Q: What surface of the target does this binder cover?

A: The target is a HAD family hydrolase from the Terrabacteria group, possibly one domain of a larger protein. The binder, a 72-residue minibinder, lies across several helices and the strand and loops between them, where small or nonpolar side chains mix with charged ones. All structures and outcomes here are computed, with each swap judged by how a model rates the predicted interface, so nothing has been measured.

Q: These are the starting sequences.

Target: MDQKRLIIFFDSGDTIVDESTEVRDVEGIVRSADLIPGADTTIQTLHERGYTLALVADGDTQSFKNVFKQHGLNDYFSAMIISENIKAVKPSPRMFKAAIGALDLSEADFSRTVMIGNNLSRDMKGANALGIASIFQSWTPRYPHEPADESERPTYTVSEPLQLLELIERLNAELK

Binder: MALAVEFNEDSDEGYMIPRELTEEERKAYGVKENEVLLPSLKVIPFEELAEGDNYKQYGISESILEKLKELL

Here is the predicted structure of the unmutated complex.
Amino acid sequence: MDQKRLIIFFDSGDTIVDESTEVRDVEGIVRSADLIPGADTTIQTLHERGYTLALVADGDTQSFKNVFKQHGLNDYFSAMIISENIKAVKPSPRMFKAAIGALDLSEADFSRTVMIGNNLSRDMKGANALGIASIFQSWTPRYPHEPADESERPTYTVSEPLQLLELIERLNAELK
Amino acid sequence: MALAVEFNEDSDEGYMIPRELTEEERKAYGVKENEVLLPSLKVIPFEELAEGDNYKQYGISESILEKLKELL
């Protein structure tokens, strides 16, 4: 399998996982959740096409472990950066630097990296500050859809996971 | 051997760096032989960390896992 040059960072909640469907135990740990329509197909297809995927998510490790096991997603991701383990949250550069480092890459590789998320002030702002192209997925009504300033302005926008497939292929083909 | 994985944001070798704990650190954090102290200050046995893909959940690369194994 030929490895693609574009590196893909994914947010989880309301980007892959439908947070409105989360079932929590008495300690607040998510035991199960549904995926956003098309998210599993999108992730599986990107992996099969040779893209490197990393999770960059704020939350607790056990909750992500449970949901990713439920849907068989672990094998598609080469790294999983979770704020509980990092002691930082997005938009902290530590989250993104930890992700690129976990892939055995460096900051030079941010120029061939994209961040896909649904939160302008965290996902888009964090990526933009590091020269990581930002892809805003507008599927959820839960967070603002309008940037508060230029630091939050996404490079690209999609409304749902399946639209990522054509966009990612184009972005990868345009890399030098 | 009691180990840690720490952030080193200035390293060209990566941001999560394995190292051996000192005797003082082992006592302070309660880290036993063949255990790893994570950045969250959670302690996990190396065998558990290395089982399947468990290390990926903590942001640890395959390269770093191998370095941890070499330090044991």

How do they meet?

A: Binder F7 rests against target I86, R94 and A98, and binder E9 forms a salt bridge with R94. Binder Y15 lies along the helix bearing K97, I100 and G101. Elsewhere, binder K56 hydrogen-bonds to the target backbone at F77 and M80, and binder Q57 touches target K65 and N85. Each trial is compared with the incumbent, the best design so far.

Q: What does the first trial, F7Y+K56A, do?

A: It is predicted to be very harmful, and the model cannot place the binder with confidence. Tyrosine adds a hydroxyl to the strand residue facing target I86, R94 and A98, while alanine removes the helix lysine's ability to reach the backbone of target F77. Either could be responsible.

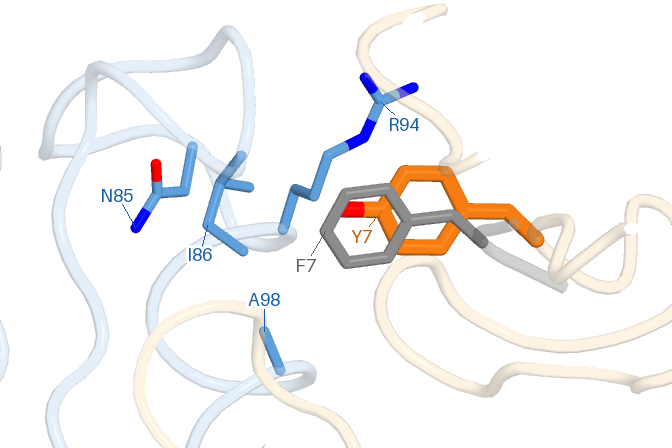
F7Y beside target N85, I86, R94 and A98, with the old side chain gray, the new one orange and target residues blue. Each close-up shows one of several predicted models, with close polar atoms joined by dashes; the description keeps to bonds found in a majority of the models.

Q: And Q57F?

A: Predicted binding is much stronger, and this becomes the incumbent. The glutamine, on a binder helix, lay against target K65. Phenylalanine keeps that contact and the backbone hydrogen bond to N85, and also reaches target F64, F68, N74, M80 and I82. The likely gain is that it fills a largely hydrophobic pocket the polar side chain left unused. Other contacts adjust too, including a new salt bridge from binder K42 to target E84.

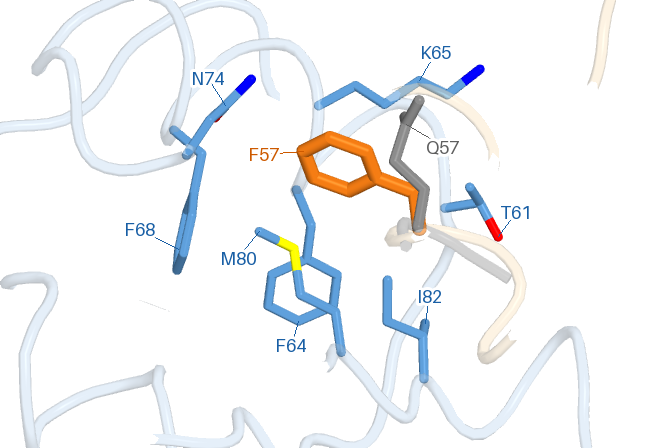
Q57F among target T61, F64, K65, F68, N74, M80 and I82.

Q: How does F7D+K56D fare?

A: It ranks far worse, with no reliable placement of the binder. One aspartate puts a charge where F7 covered target R94 and A98. The other replaces a lysine that hydrogen-bonds to the backbone of target N74 and F77, and it cannot donate such bonds from its side chain. Both are plausible costs, and the trial does not separate them.

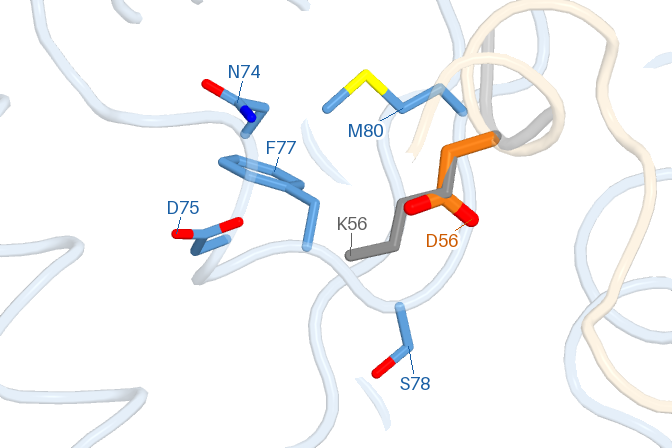
K56D near target N74, D75, F77, S78 and M80.

Q: What about Y15H?

A: The swap is predicted to be harmless, though no improvement, so Y15 stays. This loop tyrosine touches target K97, G101 and E107 and hydrogen-bonds to E107. Histidine gives up E107 but bonds to the backbone of K97 and lies against K97, A98 and G101. Apparently either ring can cover this stretch of helix.

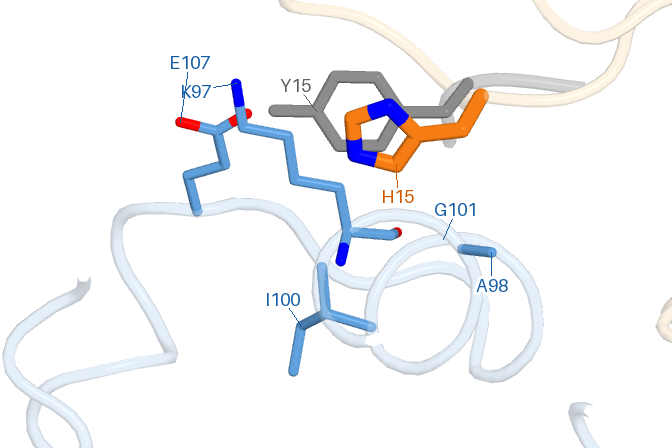
Y15H with target K97, A98, I100, G101 and E107.

Q: What comes of F7L+P39F?

A: The calculation favors the pair, and both swaps carry forward. Leucine keeps the phenylalanine's contacts with target R94 and A98. In a binder loop, P39 only grazed target N85 and K87, whereas F39 settles against I86. Binder E9 also gains a backbone hydrogen bond to target K97, while Y15 loses its bond to E107. Better cover of the nonpolar I86 is a reasonable explanation, but neither swap is tested alone.

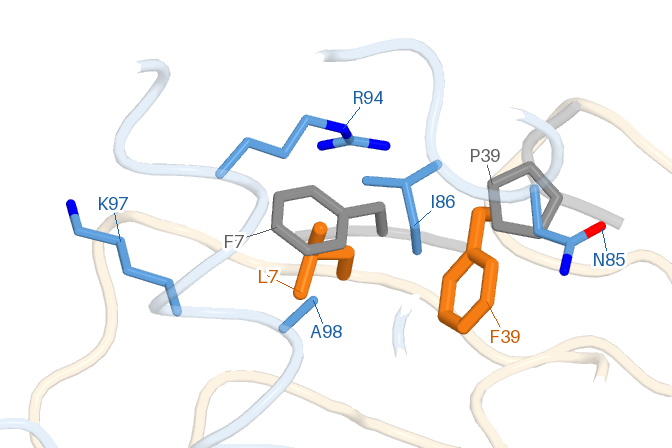
F7L+P39F around target N85, I86, R94, K97 and A98.

Q: Next is E62P. What happens?

A: It is predicted to weaken binding and is dropped. Neither residue has a lasting contact with the target, so the contacts do not explain this. Position 62 lies in a binder helix, and proline may disturb the local backbone.

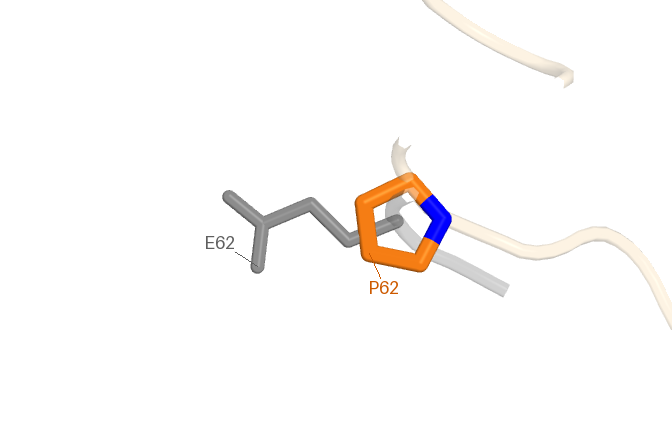
E62P, with no target residue near enough to be drawn.

Q: How does L41D+F57L compare?

A: It ranks better and becomes the incumbent. On a binder strand, L41 leaned against target N85 and K87, and aspartate now forms a salt bridge with K87. Leucine at 57 keeps target K65, M80 and the backbone bond to N85, but no longer reaches F64, F68 or N74. The salt bridge from binder K42 to target E84 also goes. The new charge pair may outweigh these losses, or leucine may fit more comfortably. Either way, a good design does not require the ring at 57.

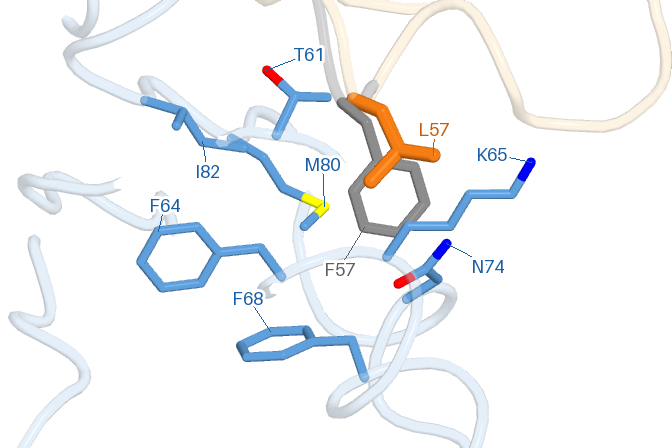
F57L among target T61, F64, K65, F68, N74, M80 and I82.

Q: What does M16V do?

A: It is predicted to be neutral, and M16 is retained. The methionine extends from a binder strand onto target A98, G101 and A102, whose tiny side chains leave a shallow nonpolar patch on the helix. Valine touches the same residues, which may be why little changes.

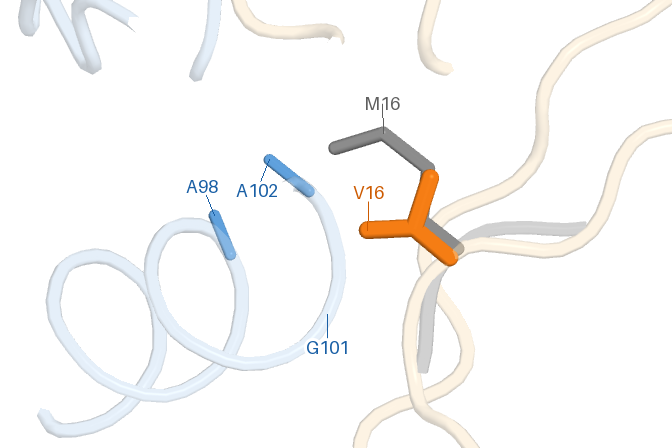
M16V over target A98, G101 and A102.

Q: And M16E, at the same position?

A: The calculation strongly disfavors it. Glutamate still meets target G101 and A102 but loses A98, and the neighboring binder Y15 comes away from target E107 and F110. A carboxylate probably pays to shed water here, with no positive side chain in the patch to compensate.

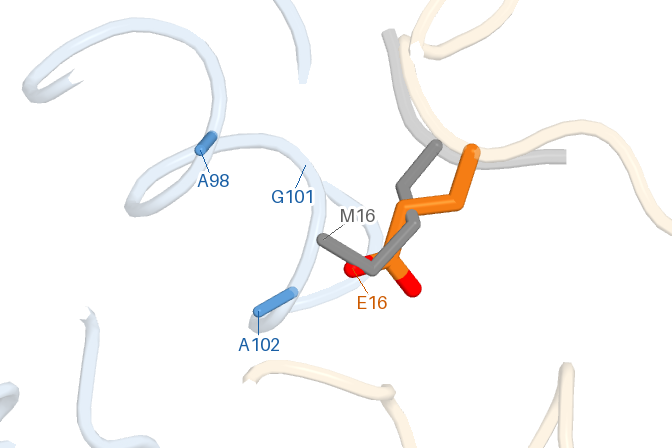
M16E over target A98, G101 and A102.

Q: What is the result of L7I+S61D?

A: Predicted binding is far weaker, and the model finds no convincing arrangement of the complex. In the incumbent, L7 touches target I86, R94 and A98, and the loop residue S61 hydrogen-bonds to the backbone of target A102. Isoleucine branches closer to the backbone and may fit poorly. Aspartate lacks serine's hydroxyl and brings negative charge near target D104. The blame cannot be assigned to either alone.

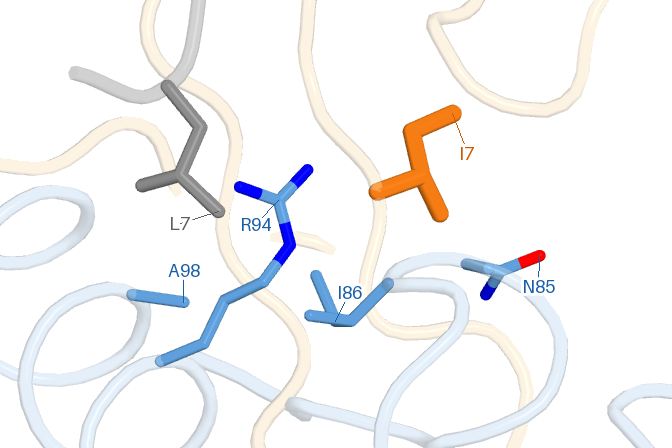
L7I, laid onto the earlier design's pose, with target N85, I86, R94 and A98.

Q: How about K67N?

A: This swap is predicted to be harmful. K67, on a binder helix, forms a salt bridge with target D104. The shorter, neutral asparagine makes no persistent contact, and nearby binder I64 loses touch with target A102. The charge pair seems to help hold this helix against the target.

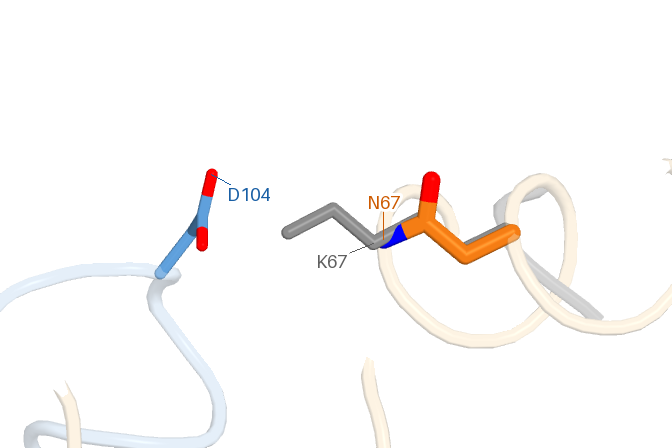
K67N and target D104.

Q: Where does L7F+D41K land?

A: It ranks far below the incumbent. Phenylalanine touches target R94, K97 and A98 but not I86, and binder E9 trades its salt bridge with R94 for one with K97. Lysine at 41 hydrogen-bonds to the backbone of target E84 and I86, yet replaces the attraction to K87 with a like charge. Since earlier incumbents accommodate F7, the charge reversal is the likelier cause, though it is not isolated.

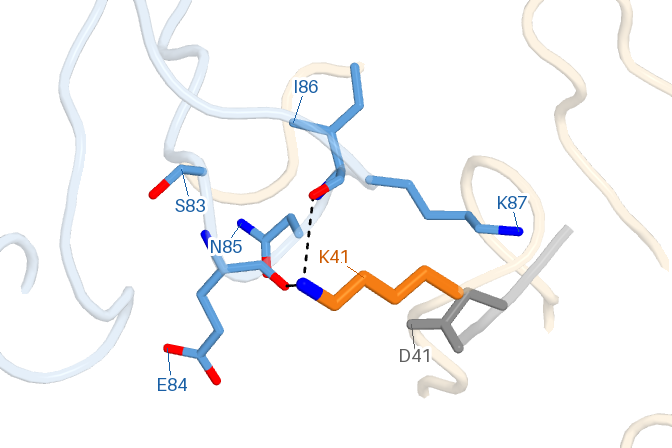
D41K beside target S83, E84, N85, I86 and K87.

Q: What about D41W+K67Y?

A: The pair is disfavored by the calculation. Tryptophan spreads over target E84, N85 and K87 and bonds to the backbone of N85, while tyrosine finds no stable partner. The salt bridges to target K87 and D104 both vanish, as do the contacts of binder S61 and I64 with target A102. The added bulk and a restored bridge from binder K42 to target E84 apparently do not make up for that.

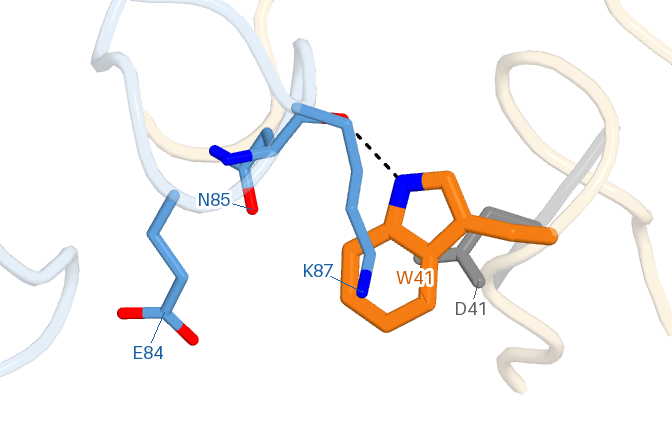
D41W against target E84, N85 and K87.

Q: What happens with M16I?

A: It is predicted to weaken binding sharply. Isoleucine keeps target G101 and A102 but loses A98, as glutamate did, whereas methionine and valine both reach it. That suggests fit against A98 matters and hydrophobicity alone is not enough. Branching cannot be the whole reason, because valine is branched too, and the contacts leave the size of the drop unexplained.

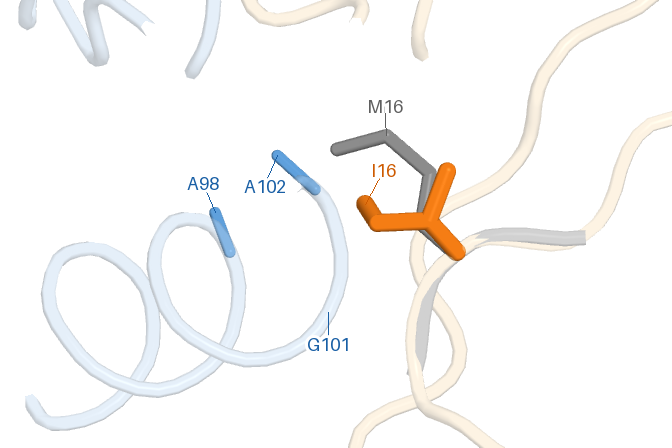
M16I over target A98, G101 and A102.

Q: And K67M?

A: It ranks worse. Methionine has roughly lysine's length without its charge, and it does not hold onto target D104. Binder I64 again loses target A102. Taken with the asparagine result, this points to the positive charge as what position 67 contributes.

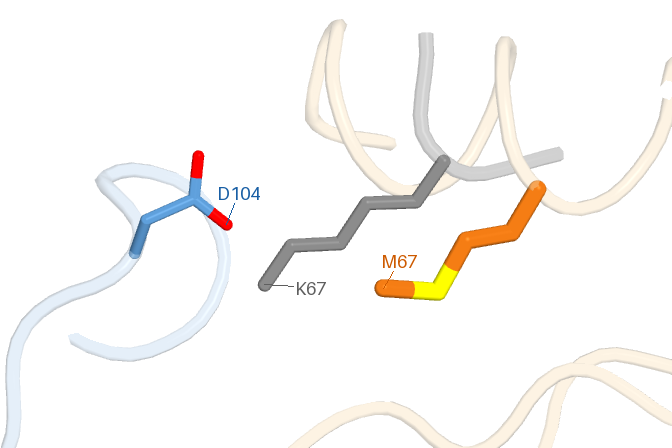
K67M and target D104.

Q: How does E9K+F39N turn out?

A: It is predicted to be very harmful, and the binder shifts on the target. The loop residue E9 had a salt bridge with target R94 and a backbone hydrogen bond to K97. Lysine, presumably repelled by these positive residues, keeps neither. Asparagine at 39 exchanges the ring's contact with target I86 for a hydrogen bond to the backbone of N85. Binder L7 also loses target A98, and Y15 loses I100 and E107. Either swap could drive the shift.

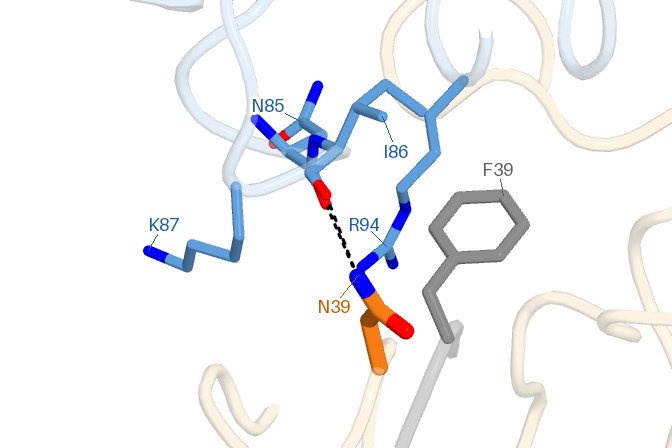
F39N near target N85, I86, K87 and R94.

Q: Which design is best overall?

A: The incumbent established by L41D+F57L. It differs from the start by F7L+P39F+L41D+Q57L, ranks far better, and has a confidently predicted interface.

Final binder: MALAVELNEDSDEGYMIPRELTEEERKAYGVKENEVLLFSDKVIPFEELAEGDNYKLYGISESILEKLKELL

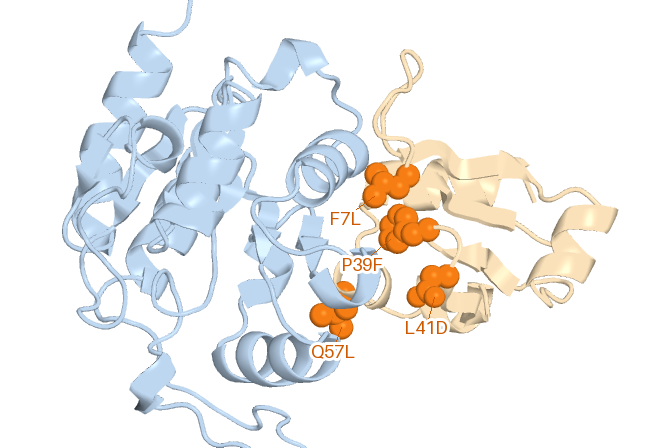
The whole final complex, with the target pale blue, the binder pale orange and side chains that differ from the start as orange spheres.

Q: So what does this target want from a binder?

A: The predictions favor well-fitted nonpolar side chains at several sites. Binder position 57 takes phenylalanine or leucine against target K65 and M80, and replacing its glutamine is the clearest single gain. L7 and F39 together cover target I86. Position 16 suits methionine or valine over target A98, G101 and A102, and the neighboring position 15 accepts tyrosine or histidine.

Around these, the predictions favor complementary charges: binder E9 with target R94, D41 with K87, and K67 with D104. The evidence is most direct for K67. Binder K56 and S61, which hydrogen-bond to the target backbone, also seem worth keeping, although they change only in paired swaps.

The predictions disfavor glutamate or isoleucine at 16, proline at 62 and the neutral replacements tried at 67. With less certainty, they also argue against tyrosine, aspartate or isoleucine at 7, and against lysine at 9 or 41, where the target is already positive.